The starting design was an antibody Fv modelled against an ImmA/IrrE family metallo-endopeptidase from Lactobacillus. All structures and binding effects described here were computed, and none was measured.

Target sequence: MMDRTFSYLKKLASNLGVTIRYSYKMNNTTPSVYDQYSNQIVLNMNATDMLFQFAHEIAHSLTRESCLLYKTSNIFHSKAEYEANSLAIKILKDFYFKDVEIENRGIDNFMLYYKIPYNFWDLCMTA

Starting design: VH: QVQLQQSGAELVKPGASVKLSCKASGYTFTRHNMNWVRQRPEQGLEWIGWINPGNGNTQYNEKFKGKATLTTDTSSSTAYMQLSRLTSEDSAVYFCARLFNTAYLDYWGQGTLVTVSA VL: DIVMTQSPATLSVTPGDRVSLSCRASQSVVILLHWYQQKSHESPRLLIKYASKLASGIPSRFSGSGSGSDFTLSINSVEPEDVGVYYCQNTYFLPKTFGAGTKLELK

A model of the two together, with the target as the first chain:
């Protein structure tokens, strides 16, 4: 199941023209990053929330107005980070709940599955 | 201010090739993929493909593979599209358009008319 | 290949009318759906990005809605200068397919 989301996000990045550099040697707390100048994601394969970070860095490629070269699962209150998190959650929800009736969509399980911090509860409900 | 200036109209014979140009100004050319779009007479828009000027990578609509070849010259901030083995079905206006945020086409060139006639 | 279906093909209107143009994707594109306007003898112009965000310099009478596979462009009070063809585009999947367009014309 993790493999399916990973493959999906790889395909999405490819469709968007975003390249990925996979790092297997980063500390598990080091955030993945999107570099707008090279249009590349450096993905931390050791991160516990790697899939959420991956979706988030893809979202940064779509919302380049934030020139930030770093990303973590922690929330910053900037408008740019909010927009990237909102879009990342929409991408993951669309995949996770594919063919699931809206009344059957369990947001708690979705958040647990992707290791999404609880402070994103409202965003996950409304995205 | 962002501008995309395209080359002038082309009148060519069937079987020939043509190379269209799109000169960019007002932004960092290597940071945005250049897209090409076809519009045949009284018809809609067809996405041809894009090129990343920073690394030369391309992606094509399968329909145009073998028909279109995309290149750039970063020293002149110019994108090119070569169309080969032209037929009357290739008569159209061809636009270049800048990709923003890997997502949408925010600036468009004025278009280049290509007419393929015996 | 993803199919983008726009309806109606042509919409005849009177200035002041409220109108809605439909775009349907054969697969979900989340919100990577954008709207362009093309007036006669002009290049296309970006109107709406990410399904619902108004592009810079576009009048507020234009709005977009939808996510997933069903999208709507609305004009709350059509003006004569709005005559033209409106295209939706998918940028979630390759190829970056456009719809066939909706022609907006005056009666």
């Amino acid at each position: 199941m993790m493999d399916r989301t990973f493959s999906y996000l790889k395909k999405l990045a490819s469709n968007l023209g975003v390249t990925i550099r996979y790092s297997y040697k980063m500390n598990n707390t080091t955030p993945s990053v999107y570099d707008q100048y090279s249009n590349q994601i450096v993905l931390n394969m050791n991160a516990t929330d790697m899939l959420f970070q991956f979706a988030h860095e893809i979202a940064h490629s779509l919302t380049r107005e934030s020139c930030l070269l770093y990303k973590t699962s922690n929330i910053f209150h900037s408008k740019a980070e909010y927009e990237a998190n909102s879009l990342a959650i929409k991408i993951l929800k669309d995949f996770y709940f594919k063919d699931v009736e809206i009344e059957n969509r369990g947001i708690d399980n979705f958040m647990l599955y992707y290791k999404i911090p609880y402070n994103f509860w409202d965003l996950c409900m409304t995205a | 201010q962002v501008q995309l200036q395209q080359s002038g109209a082309e009148l060519v014979k069937p079987g020939a090739s043509v190379k269209l140009s799109c000169k960019a100004s007002g932004y960092t050319f290597t940071r945005h993929n250049m897209n090409w779009v076809r519009q045949r007479p009284e018809q809609g828009l067809e996405w041809i493909g894009w090129i990343n000027p920073g690394n030369g990578n391309t992606q094509y609509n399968e329909k145009f593979k073998g028909k279109a070849t995309l290149t750039t010259d970063t020293s002149s901030s110019t994108a090119y599209m070569q169309l080969s083995r032209l037929t009357s079905e290739d008569s159209a206006v061809y636009f270049c358009a800048r990709l923003f945020n890997t997502a949408y086409l925010d600036y468009w060139g004025q278009g280049t008319l290509v007419t393929v006639s015996a | 290949d993803i199919v983008m279906t726009q309806s109606p093909a042509t919409l005849s209107v009177t200035p002041g009318d409220r109108v809605s143009l439909s775009c349907r994707a054969s697969q979900s594109v989340v919100i990577l759906l954008h709207w362009y306007q093309q007036k006669s003898h002009e290049s296309p112009r970006l109107l709406i990005k990410y399904a619902s965000k108004l592009a810079s310099g576009i009048p507020s009478r234009f709005s977009g809605s939808g996510s997933g596979s069903d999208f709507t462009l609305s004009i709350n009070s059509v003006e004569p200068e709005d005559v033209g063809v409106y295209y939706c585009q998918n940028t979630y999947f390759l190829p970056k397919t456009f719809g066939a367009g909706t022609k907006l014309e005056l009666k």

Numbering is sequential along each chain. Antibody residues are marked VH or VL, and unmarked residues belong to the target.

The antibody lay across a largely helical surface. In CDR-H3, VH Asn101 and Thr102 hydrogen-bonded to Arg64 and Ser61, respectively, while VL Leu32 and Tyr50 covered Leu62. CDR-L1 ran along the helix bearing Leu87, Lys90 and Asp94, and CDR-L3 met Tyr8, Leu12 and Asn15. VH Arg31 rested on Tyr37.

## Mutant 1

VH Y104H with VL V30R/I31T was predicted to bind far worse than the starting design. VH Tyr104 had only grazed Glu65, but VL Val30 had packed against Lys90 and Asp94, and VL Ile31 against Leu87. Arginine beside Lys90 may have introduced repulsion, although the mutant could not be placed reliably enough to tell.

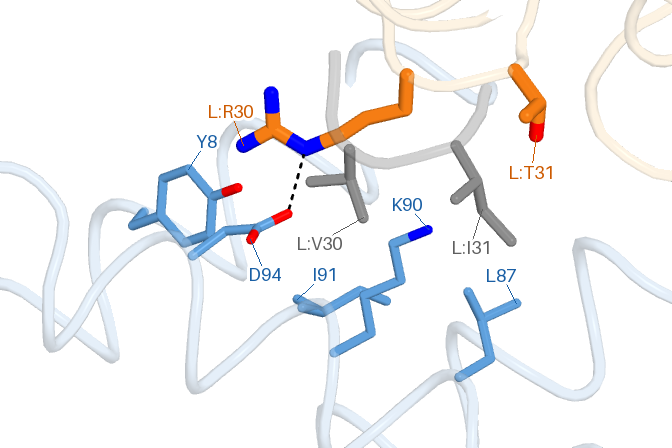
VL V30R/I31T near Leu87, Lys90 and Asp94, with old side chains gray, new ones orange and target residues blue. In every panel, a dashed line is a polar contact in that particular model; a bond that most other predictions lack is treated as absent in the text.

## Mutant 2

With VH Q59L and VL S28T, the modelled interaction got much weaker. VH Gln59 had hydrogen-bonded to the Ser14 backbone, and VL Ser28 to Asp94. A leucine side chain cannot form such a bond, and threonine keeps the hydroxyl but adds a branch. No dependable complex emerged to show which mattered.

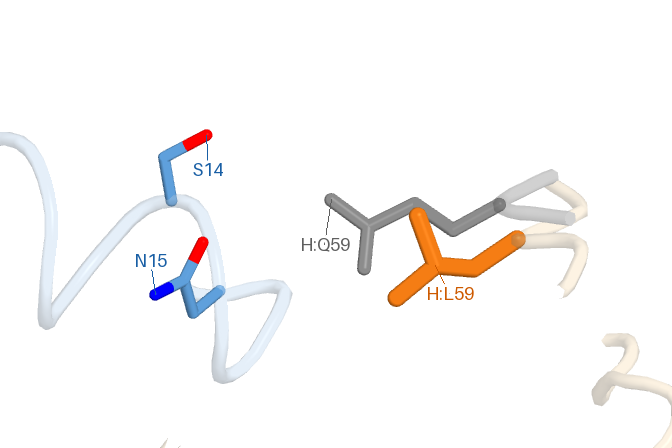
VH Q59L beside Ser14 and Asn15.

## Mutant 3

VH A103F with VL I31L/Y50T was far less likely to bind, by the model. VL Tyr50 had both packed on Leu62 and hydrogen-bonded to its backbone, a reach threonine lacks. Phenylalanine added bulk where VH Ala103 had skimmed the same leucine, and VL I31L reshaped the side chain facing Leu87. Disruption around Leu62 was plausible, but the binding geometry was unresolved.

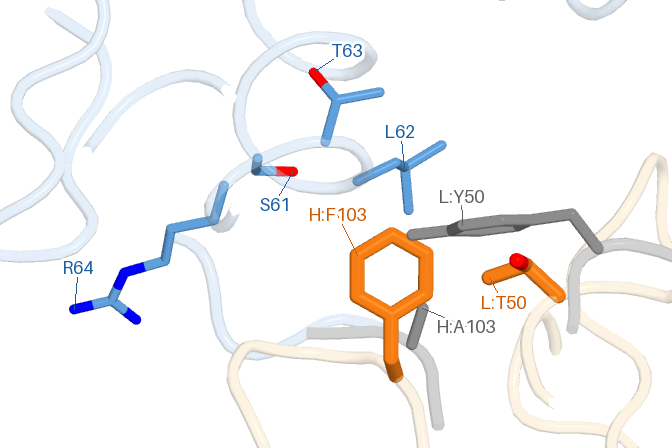
VH A103F and VL Y50T around Ser61, Leu62, Thr63 and Arg64.

## Mutant 4

VL S28A/F93L was expected to be a much weaker binder. Alanine removed the hydroxyl that had bonded to Asp94, whereas VL Phe93 had made only glancing contact with Asn15. The missing hydroxyl was the more obvious suspect, though no trustworthy structure supported that inference.

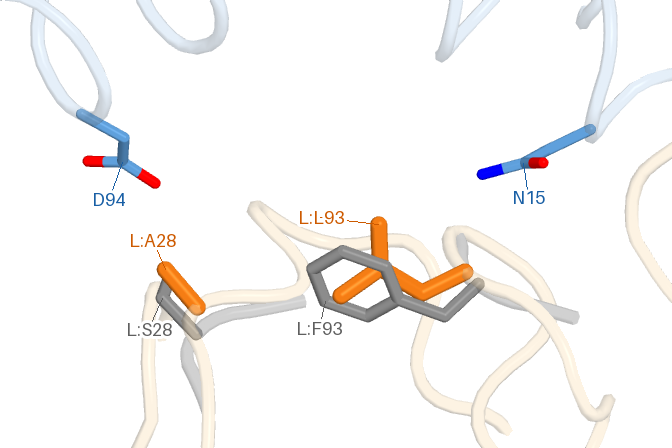
VL S28A/F93L with Asn15 and Asp94.

## Mutant 5

VH T102G with VL V30I/Y92F was predicted to impair binding severely. The mutations removed the hydroxyls of VH Thr102 and VL Tyr92, which had been hydrogen-bond partners of Ser61 and Tyr8, and enlarged the residue against Lys90. Polar anchoring may have suffered in both chains, but the mutant's position remained uncertain.

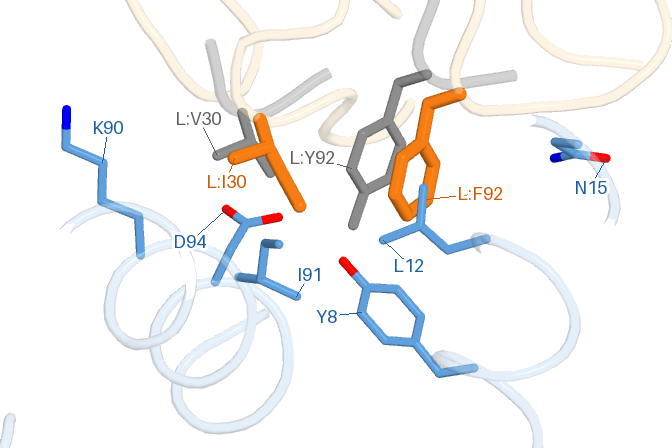
VL V30I/Y92F near Tyr8, Leu12, Lys90 and Asp94.

## Mutant 6

VH N33M/G54Y was predicted to bind better and became the best design so far. Neither original residue had made steady contact. VH Tyr54 now packed on the loop residues Tyr37 and Ser38, while VH Met33 lightly touched Leu16 and Asn39. Elsewhere, VH Thr102 gained a backbone-to-backbone hydrogen bond with Ser61, and VL Val30 reached Ile91. Covering unused surface probably helped, although the two mutations were not tested separately.

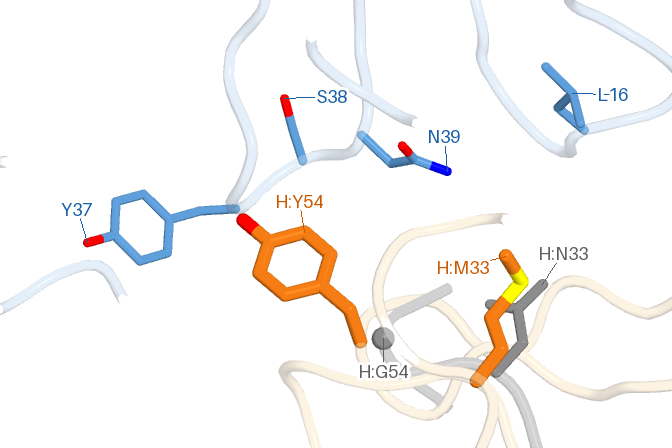
VH N33M/G54Y with Leu16, Tyr37, Ser38 and Asn39.

## Mutant 7

Adding VH R31K and VL V30I/L32V made the modelled interaction much weaker. All three positions kept their packing partners, and VH Lys31 even gained a hydrogen bond to Tyr37. VH Thr102, however, lost a hydrogen bond to Ser61. With other contacts forming nearby, this loss only partly explained so large a decline.

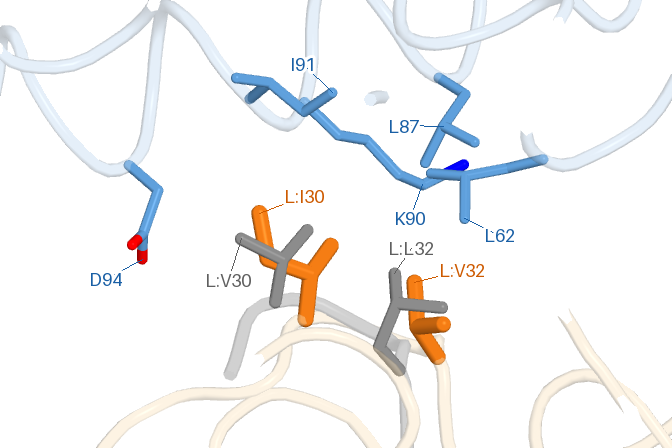
VL V30I/L32V near Leu62, Lys90, Ile91 and Asp94.

## Mutant 8

VL Y92W/K96M was predicted to bind far worse than the best design so far. Tryptophan packed on Leu12 and Ile91 but gave up tyrosine's packing and hydrogen bond with Tyr8. Methionine could not replace the bond from VL Lys96 to the Asn15 backbone. VH Gln59 also released Ser14, and VL Val30 lost Lys90 and Ile91. This helix appeared to need polar partners as well as hydrophobic cover.

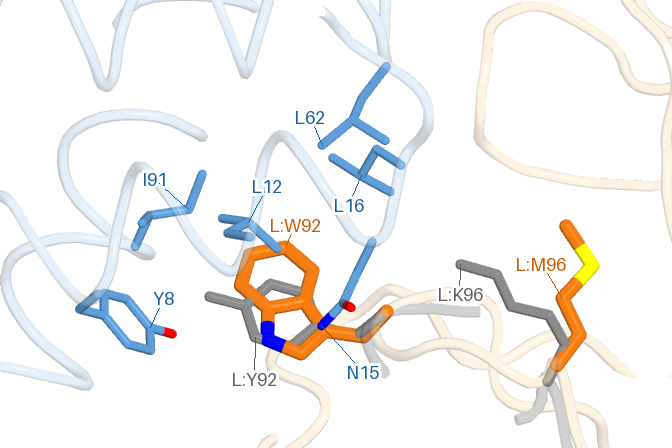
VL Y92W/K96M with Tyr8, Leu12, Asn15 and Ile91.

## Mutant 9

By the model, VH T102W with VL S28H/Y92F was much less likely to bind. VH Thr102 had fitted against Leu16 and Ser61, where an indole ring may have been too large. The hydroxyls facing Asp94 and Tyr8 were removed too. Without a credible complex, these effects could not be distinguished.

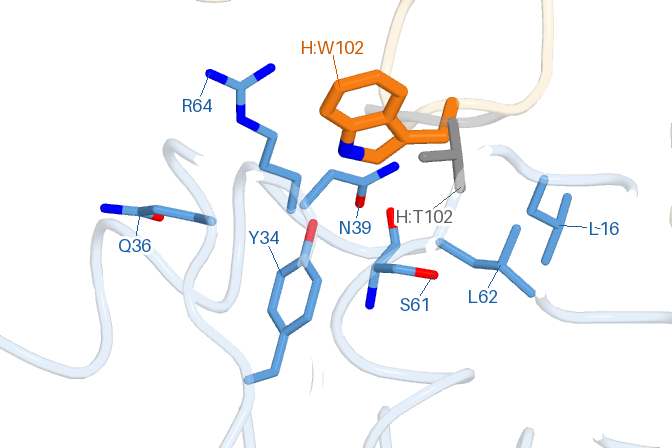
VH T102W among Leu16, Asn39, Ser61 and Leu62.

## Mutant 10

VH Y54W/T102I was expected to be a far weaker binder. Tryptophan retained the packing on Tyr37 and Ser38. Isoleucine touched Leu16, Ser61 and Leu62 but lost all of threonine's hydrogen bonds to Ser61. New contacts with Glu65 did not compensate, suggesting that polar bonding at VH position 102 was worth more than extra packing.

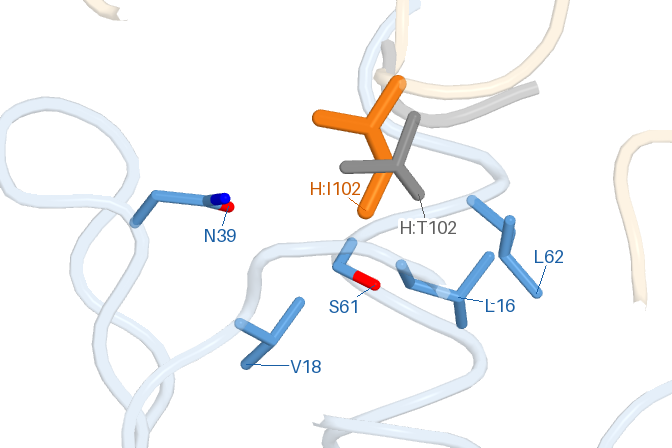
VH T102I near Leu16, Val18, Ser61 and Leu62.

## Mutant 11

For VH T102I with VL S28H/F93N, the modelled interaction got far weaker. VL His28 maintained a hydrogen bond to Asp94, and VL Asn93 packed on Asn15. VH Ile102 extended to Val18 and Leu62 and kept the backbone-to-backbone bond with Ser61, but had no polar side chain to offer it. Despite gains around Tyr37, backbone bonds from Ser14 to VH Gln59 and from Leu62 to VH Asn101 disappeared. Isoleucine was again a suspect.

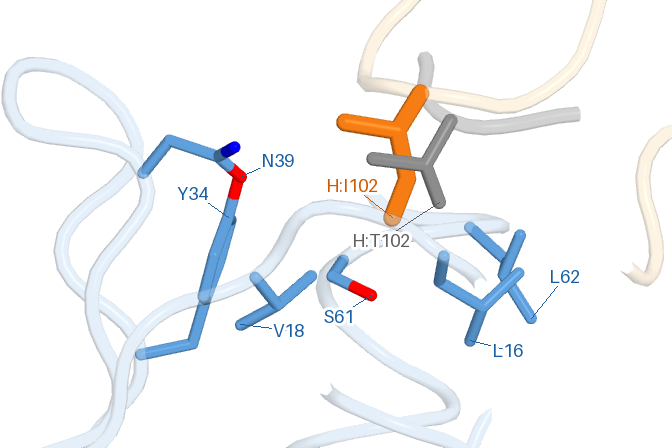
VH T102I with Leu16, Val18, Asn39 and Ser61.

## Mutant 12

VH N52D/L99V/T102N was predicted to improve binding greatly and became the best design so far. VH Asn102 kept a hydrogen bond to the Ser61 backbone and added one to Asn39. An amide can both donate and accept, which may suit this polar site. VH Asp52 newly brushed Gly17 and Asn39, while VH position 99 remained without steady contact. Neighbouring residues gained contacts with Thr63, Arg64 and Glu65. The improvement belonged to the three mutations together.

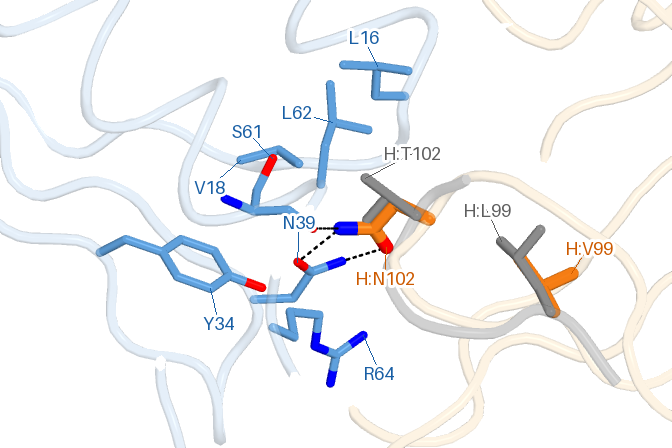
VH L99V/T102N near Leu16, Asn39, Ser61 and Arg64.

## Mutant 13

VH F100A with VL K96R was expected to be a stronger binder still and replaced the best design so far. Alanine gave up phenylalanine's packing on Glu65, while arginine preserved lysine's hydrogen bond to the Asn15 backbone. VH Asn102 gained packing on Leu16, as did VL Tyr50 on Leu62. Removing the ring may have let CDR-H3 settle, but the contacts did not establish the cause.

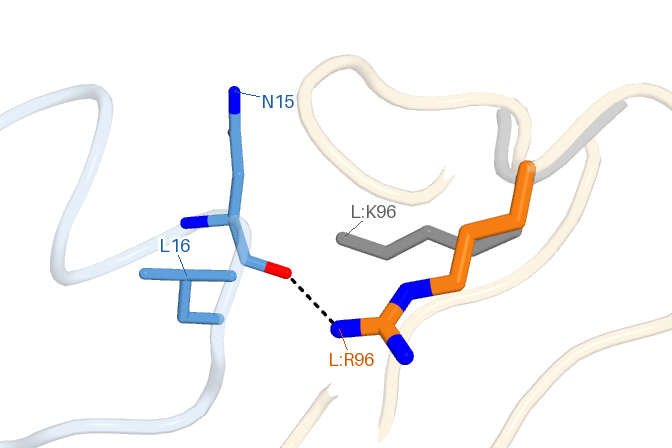
VL K96R beside Asn15 and Leu16.

## Mutant 14

VH D52N/N102G was predicted to bind much worse. Restoring VH Asn52 changed only a marginal contact, whereas glycine lost the bonds to Asn39 and Ser61 and barely reached Leu16. VH Arg31 and Asn101 lost contacts with Arg64 and Thr63, respectively, and a new salt bridge between VL Lys49 and Glu65 did not make up the difference. This pointed to the VH Asn102 amide as an anchor, without isolating it.

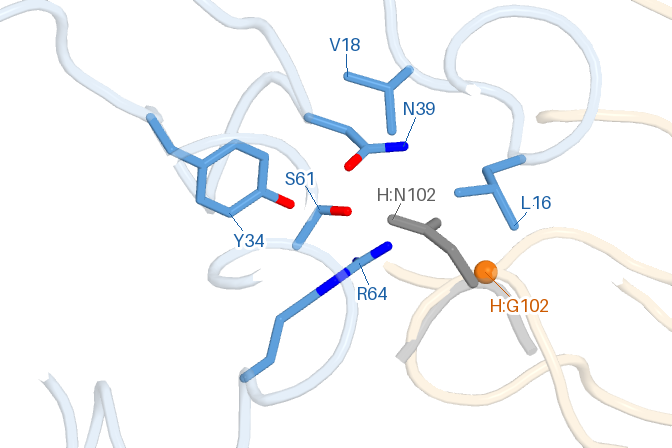
VH N102G near Leu16, Asn39, Ser61 and Arg64.

## Mutant 15

VL I31T/L94Y left predicted binding about the same, so the best design so far was kept. Packing on Leu87 and Asn15 faded to light contact, and VL Val30 lost Lys90. Meanwhile, VH His32 and Asn101 formed hydrogen bonds with Glu65. These gains may have offset the losses, or the two VL positions may simply have been tolerant.

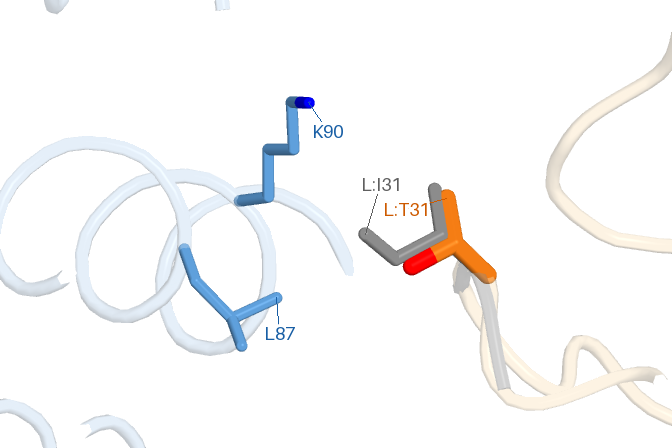
VL I31T beside Leu87 and Lys90.

## Mutant 16

VH Y104F with VL L32F/L94F was predicted to impair binding greatly. VL Phe32 reached Leu87 as well as Leu62, but VL Tyr50 lost its packing on Leu62, perhaps crowded by the new ring. VH Phe104 no longer grazed Glu65, and VL Phe94 only brushed Asn15. This mutant was also set aside.

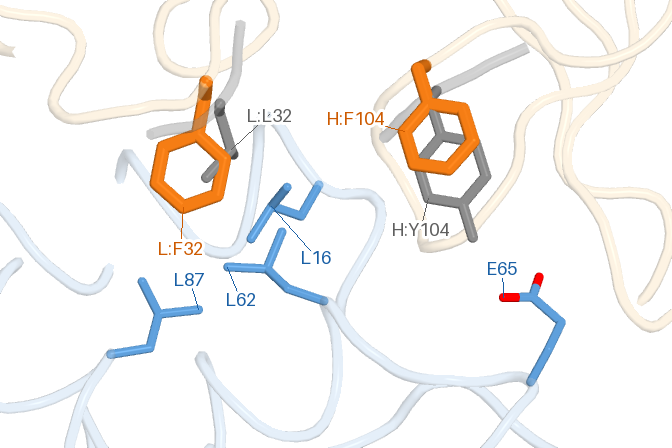
VH Y104F and VL L32F near Leu62, Glu65 and Leu87.

## What the predictions favor

The overall best design was mutant 13, predicted to bind far better than the start. It carried VH N33M/N52D/G54Y/L99V/F100A/T102N and VL K96R, and its interface was modelled with confidence, although VH Asp106 lay close to the like-charged Glu65.

Final design: VH: QVQLQQSGAELVKPGASVKLSCKASGYTFTRHMMNWVRQRPEQGLEWIGWIDPYNGNTQYNEKFKGKATLTTDTSSSTAYMQLSRLTSEDSAVYFCARVANNAYLDYWGQGTLVTVSA VL: DIVMTQSPATLSVTPGDRVSLSCRASQSVVILLHWYQQKSHESPRLLIKYASKLASGIPSRFSGSGSGSDFTLSINSVEPEDVGVYYCQNTYFLPRTFGAGTKLELK

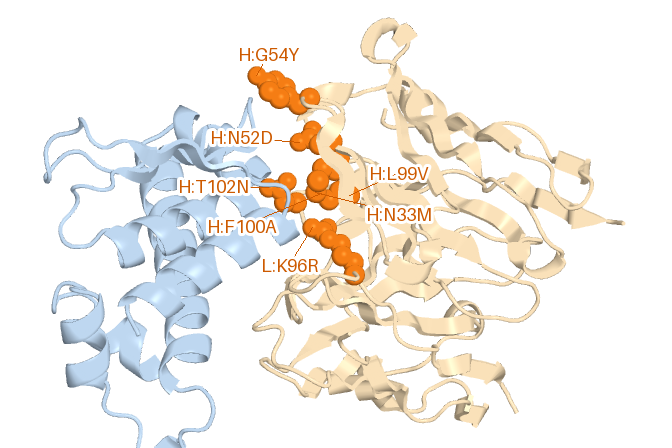
The whole final complex, with the target pale blue, the binder pale orange and side chains that differ from the start as orange spheres.

Because mutations always came in groups, the preferences at individual positions are inferences. At the centre, the predictions favor a compact polar side chain at VH 102, with asparagine bridging Asn39 and the Ser61 backbone, beside VH Asn101 bonded to the Arg64 and Glu65 backbone. They favor leucine at VL 32 and tyrosine at VL 50 over Leu62, and tyrosine at VH 54 against the Tyr37–Ser38 loop.

Along the flanking helices, they favor tyrosine at VL 92 for Tyr8 and Leu12, a long basic donor at VL 96 for the Asn15 backbone, and serine at VL 28 with valine at VL 30 for Asp94 and Lys90. VL 31 and 94 appeared more forgiving, and VH 100 did not need a ring. The changes to avoid, by the model, are glycine or hydrophobic residues at VH 102, resizing the side chains over Leu62, and trading hydrogen bonds for nonpolar bulk.